A nanobody against a Shewanella acyl carrier protein

The surface this nanobody covers is a mostly helical, largely hydrophobic face of an acyl carrier protein from an unclassified Shewanella, with a few polar and charged residues among the nonpolar ones. Nothing here is measured: the structures are computed, and every outcome comes from comparing predicted interfaces.

Target sequence: MTINDVTNFIIDYVRQHLEDDSQIIDENCNFVSTGYLDSFAILSLIMTLESQYEIKFAPSELAESELQVIGNLAQVVVNKIAGRD

Starting nanobody: QVQLQESGGGLVQPGGSLRLSCAASGSDFIPDVMGWYRQDPGKGRELVALINTGGRIKYAGSVKGRFTISRDNAKNTVYLEMSSLKPEDTAVYYCNALRKNSRGLLDFFWGQGTQVTVSS

Residues are numbered sequentially along each chain, without an antibody numbering scheme. The starting nanobody is the first running best.

1. With isoleucine in place of Asp32 in CDR1, predicted affinity falls. The aspartate hydrogen-bonds to target Ser39, whereas isoleucine can only rest against it. The pose also shifts, and framework residues Tyr37 and Arg45 leave target Pro59. The polar contact may help position the binder.

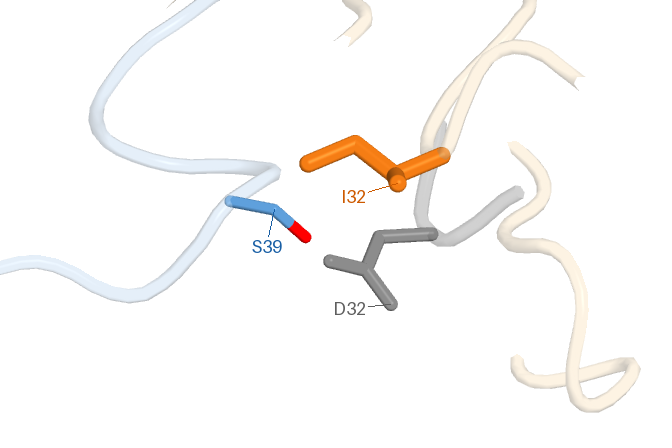
Isoleucine in place of Asp32 beside target Ser39, with the old side chain gray, the new one orange and target residues blue. The close-ups each come from a single predicted structure, whose polar contacts are dashed; the discussion ignores those that don't recur across predictions.

2. This mutant has threonine in place of Ile57 in CDR2, and leucine in place of Lys100, phenylalanine in place of Leu106 and glutamate in place of Asp107 in CDR3. The calculation disfavors it. Position 100 trades a hydrogen bond to the backbone of target Val32 for nonpolar contact, while position 106 keeps target Ile42 but loses Val32. Positions 57 and 107 make little or no contact. No single change can be blamed.

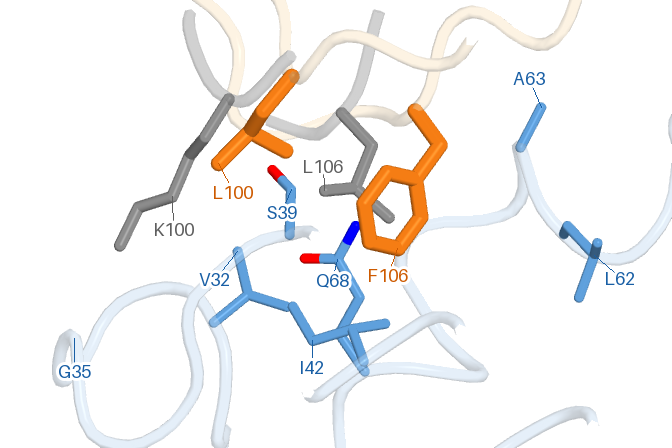
Phenylalanine in place of Leu106 and leucine in place of Lys100, near target Val32, Ser39 and Ile42.

3. Valine in place of Leu98 in CDR3 is predicted to be tolerated, without a gain. The shorter side chain still meets target Leu43 but no longer reaches Ser39, which suggests the latter contact is dispensable here. The running best keeps leucine.

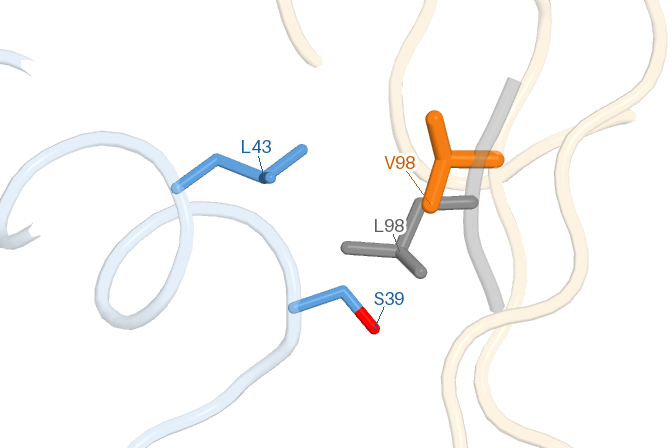
Valine in place of Leu98, with target Ser39 and Leu43.

4. Isoleucine in place of Leu50 in CDR2 gives a better predicted binder, which becomes the running best. Both side chains lie against target Phe40, Leu43 and Met47, so the contacts do not explain the gain. Branching closer to the backbone may simply fit this hydrophobic patch better.

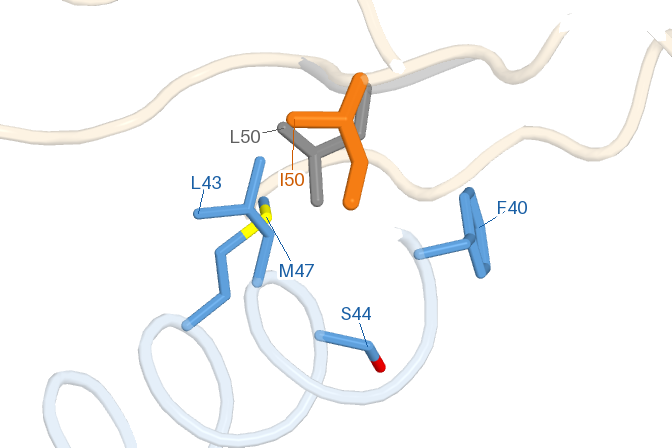
Isoleucine in place of Leu50, facing target Phe40, Leu43 and Met47.

5. Phenylalanine in place of Arg56 in CDR2 leaves predicted affinity about level and is not kept. Either residue leans on target Phe40. The arginine forms a salt bridge with target Asp38 in the starting model but not in the running best, which may be why its charge is not missed.

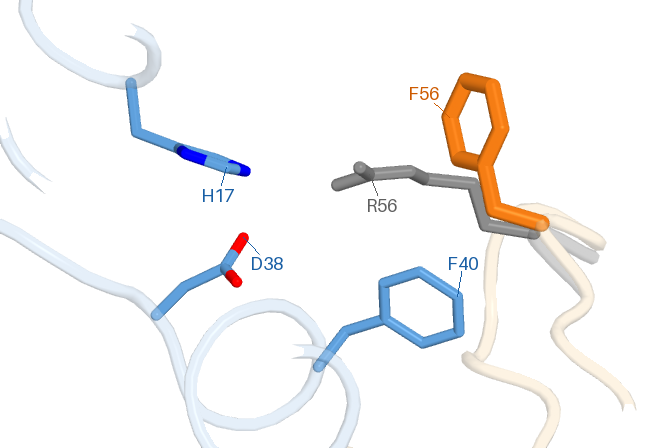
Phenylalanine in place of Arg56, near target Asp38 and Phe40.

6. For phenylalanine in place of Leu98, the predicted effect is neutral. The ring keeps target Ser39 and Leu43 and also reaches Ile42, while binder Lys100 gains a backbone hydrogen bond with Ser39. The site seems to accept hydrophobic residues of quite different sizes. The running best stands.

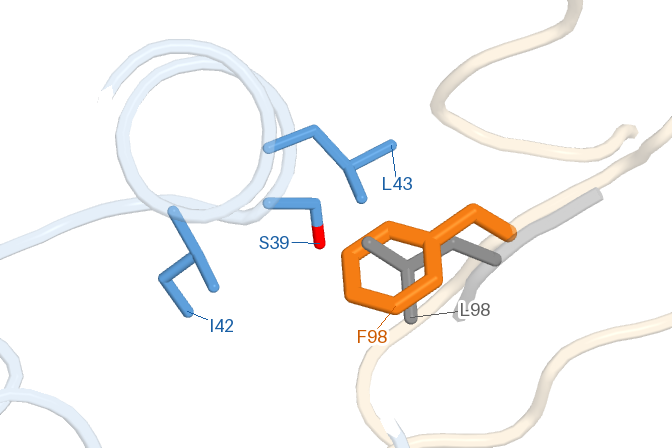
Phenylalanine in place of Leu98, with target Ser39, Ile42 and Leu43.

7. Isoleucine in place of Lys100 is neither favored nor disfavored by the calculation, so lysine stays. The hydrogen bond to the backbone of target Val32 disappears, but isoleucine still touches that residue and also meets target Asp38. Nonpolar contact apparently makes up for the bond.

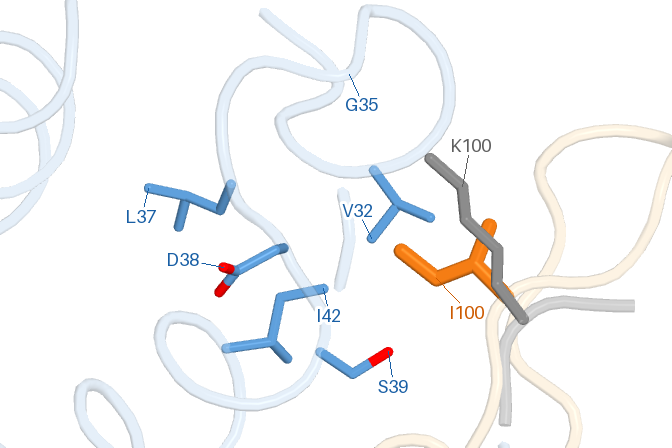
Isoleucine in place of Lys100, near target Val32 and Asp38.

8. With threonine in place of Lys100, predicted affinity holds steady and the running best is unchanged. The small polar side chain gives up target Val32 and hydrogen-bonds to target Ser39 instead. This position seems able to work through either kind of contact.

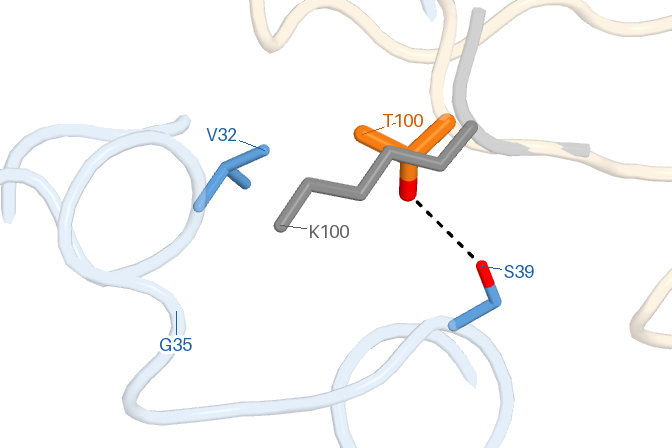
Threonine in place of Lys100, with target Val32, Gly35 and Ser39.

9. Combining phenylalanine in place of Pro31 in CDR1, leucine in place of Ile50, threonine in place of Ile57 and leucine in place of Lys100 is predicted to be damaging. Position 50 loses target Met47, and position 100 loses its hydrogen bond to the backbone of target Val32. Position 31 has no stable contact either way, and position 57 only grazes target Phe40. Undoing the gain of mutant 4 plausibly contributes, though the changes are not separated.

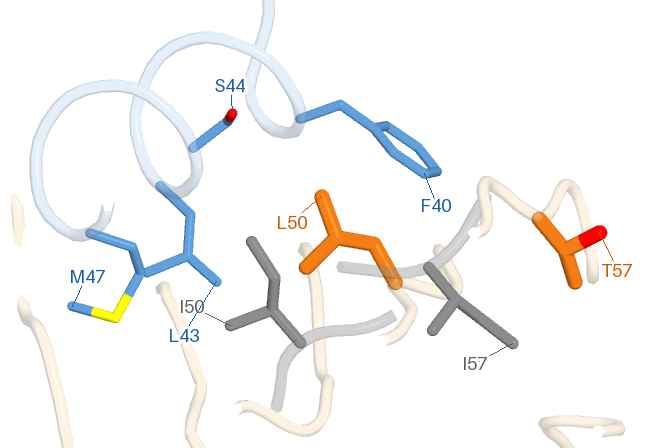
Leucine in place of Ile50 and threonine in place of Ile57, near target Phe40, Leu43 and Met47.

10. Lysine in place of Arg56 makes no real difference to predicted affinity and is not adopted. It retains both the positive charge and the contact with target Phe40, so the arginine's guanidinium group appears unnecessary.

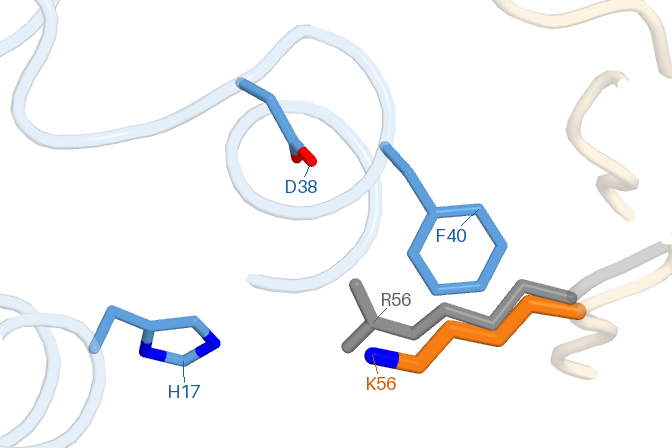
Lysine in place of Arg56, near target Asp38 and Phe40.

11. Here the nanobody has serine in place of Asp32, leucine in place of Asn52 in CDR2, leucine in place of Ile57 and valine in place of Gly104 in CDR3. Predicted affinity falls sharply. The model cannot place this mutant reliably, so its contacts are unknown. In the running best, Asp32 hydrogen-bonds to target Ser39 and Asn52 lies against target Phe40, while Ile57 and Gly104 only brush the target. Disturbing those contacts, or stiffening CDR3 by removing a glycine, could be responsible.

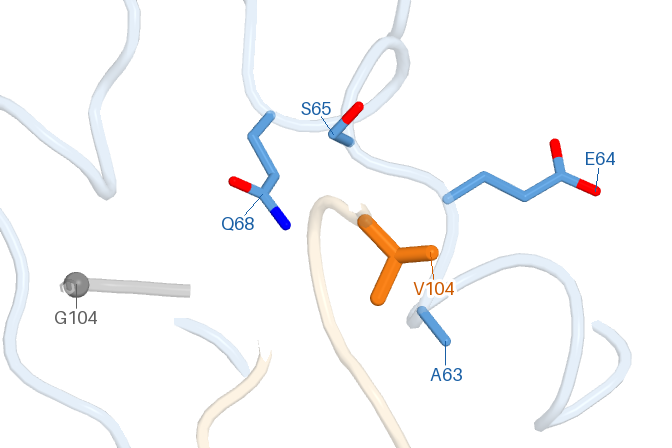
Valine in place of Gly104, laid onto the earlier design's pose near target Ala63, Ser65 and Gln68.

12. Glutamate in place of Asp32, valine in place of Ile50, tyrosine in place of Asn52 and tryptophan in place of Leu106 together make a much poorer predicted binder. Again no trustworthy pose emerges. The replaced residues touch target Ser39, the patch around Phe40, and Val32 and Ile42, so much of the interface is altered at once. This mutant and the previous one both change positions 32 and 52, which casts suspicion on them without proving anything.

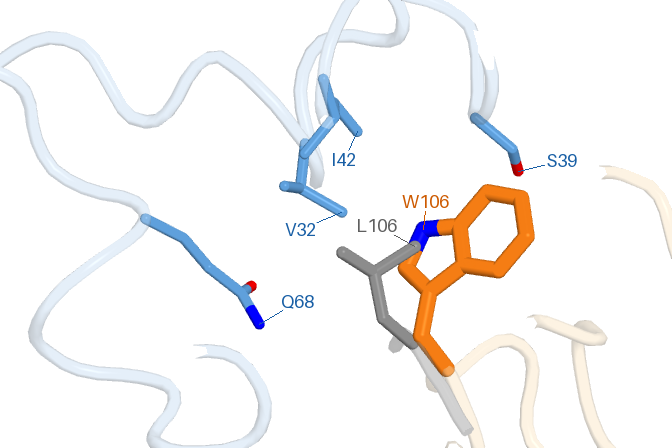
Tryptophan in place of Leu106, laid onto the earlier design's pose near target Val32, Ile42 and Gln68.

13. Histidine in place of Arg56 is predicted to be tolerated but no better, and arginine stays. Like phenylalanine and lysine, it maintains contact with target Phe40, which seems to be all this position needs to do.

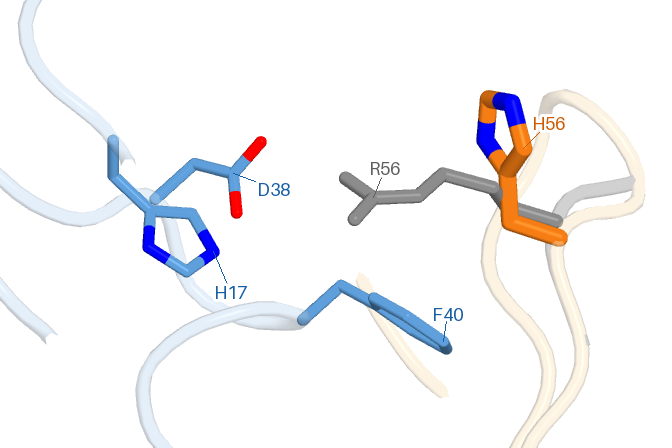
Histidine in place of Arg56, near target His17, Asp38 and Phe40.

14. With glutamine in place of Arg56, phenylalanine in place of Leu98, isoleucine in place of Lys100 and tyrosine in place of Leu106, predicted affinity rises, and all four changes enter the running best. Gln56 and Phe98 keep their predecessors' contacts. Ile100 gives up the backbone hydrogen bond but lies against target Val32, Ser39 and Ile42. Tyr106 keeps target Val32 and Ile42 and extends to Leu62 and Gln68, and the backbone of binder Gly104 now hydrogen-bonds to Gln68. Phe98 and Ile100 are each neutral alone, so the tyrosine's reach is an appealing explanation, but it is never tested separately and the changes may cooperate.

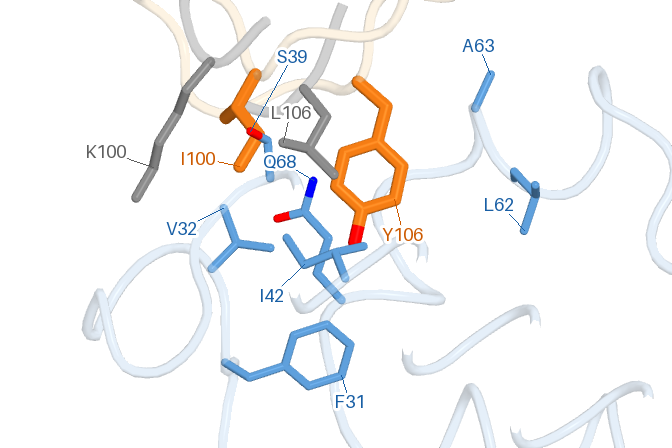
Tyrosine in place of Leu106 and isoleucine in place of Lys100, among target Val32, Ile42, Leu62 and Gln68.

15. The predicted effect of isoleucine in place of Val33 in CDR1 is negligible. It keeps target Ser39 and Phe40 but loses Leu43, while binder Tyr37 and Phe108 pick up target Pro59. These shifts may cancel, and valine stays.

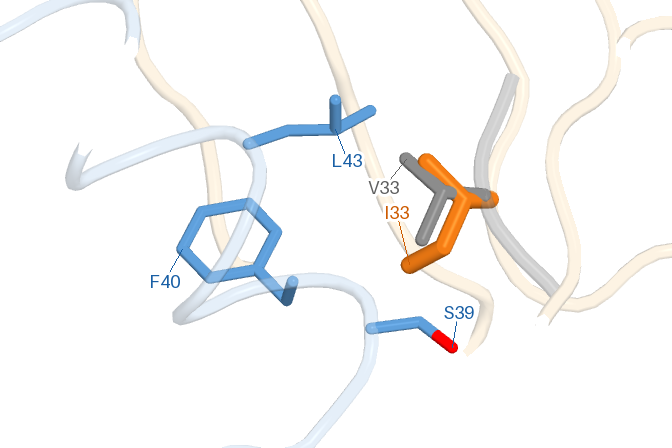
Isoleucine in place of Val33, with target Ser39, Phe40 and Leu43.

16. Alanine in place of Lys58 in CDR2 is predicted to be advantageous and joins the running best. The lysine lies against target Ser44 and Met47, whereas alanine only skims these and Phe40. Meanwhile binder Tyr37 and Phe108 gain contact with target Pro59. Mutant 15 gains those same contacts without benefit, so relief from holding a long, charged side chain against a largely nonpolar patch is perhaps the likelier reason.

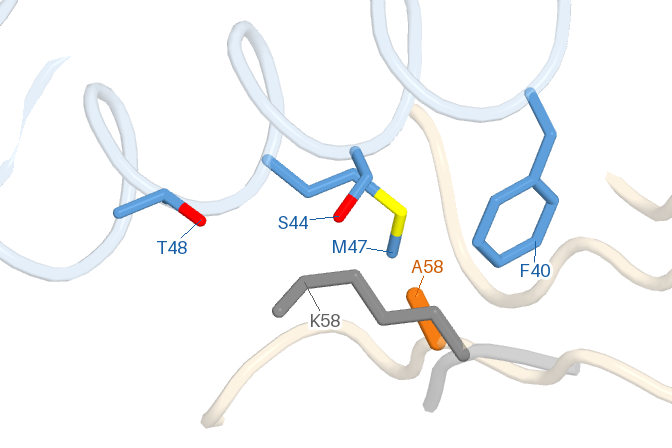
Alanine in place of Lys58, near target Phe40, Ser44 and Met47.

17. Threonine in place of Ile57 leaves predicted affinity essentially where it is, and is not kept. Both residues make only glancing contact with target Phe40. This suggests the same change is not what drags down mutants 2 and 9, although their backgrounds differ.

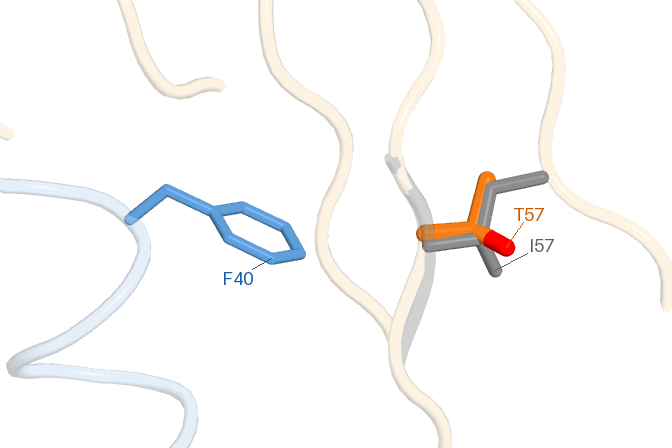
Threonine in place of Ile57, beside target Phe40.

The best design overall is mutant 16, a far better predicted binder than the start, with a confidently modelled interface. It carries Ile50, Gln56, Ala58, Phe98, Ile100 and Tyr106.

Final nanobody: QVQLQESGGGLVQPGGSLRLSCAASGSDFIPDVMGWYRQDPGKGRELVAIINTGGQIAYAGSVKGRFTISRDNAKNTVYLEMSSLKPEDTAVYYCNAFRINSRGLYDFFWGQGTQVTVSS

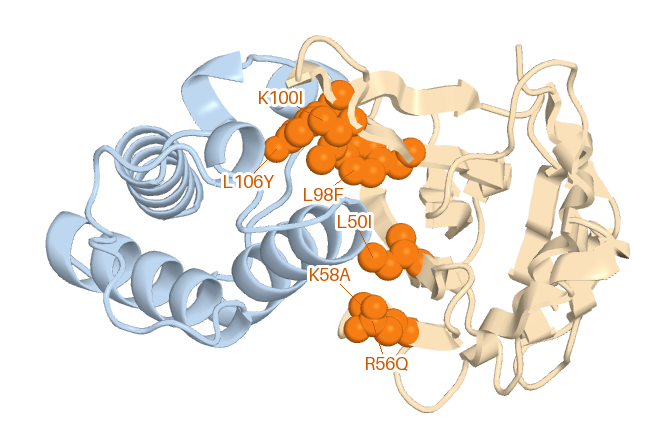
The whole final complex, with the target pale blue, the binder pale orange and side chains that differ from the start as orange spheres.

For this target, the predictions favor broad hydrophobic coverage. Target Phe40, Leu43 and Met47 are better served by isoleucine than leucine at binder position 50, with Val33 and Asn52 also against Phe40, and by small alanine over lysine at position 58. In CDR3, the favored combination puts Phe98 against target Ser39 and Leu43, Ile100 against Val32 and Ile42, and Tyr106 across to Leu62 and Gln68, where the Gly104 backbone adds a hydrogen bond. Binder Tyr37, Arg45, Phe108 and Trp110 surround target Pro59, and binder Glu46 forms a salt bridge with target Lys56, though none of these is varied.

Binder positions 56, 57, 98 and 100 tolerate every single change tried. The predictions argue against isoleucine at position 32, even though Asp32 makes no steady contact in the final model, and against multiple changes that replace Asp32 and Asn52 together.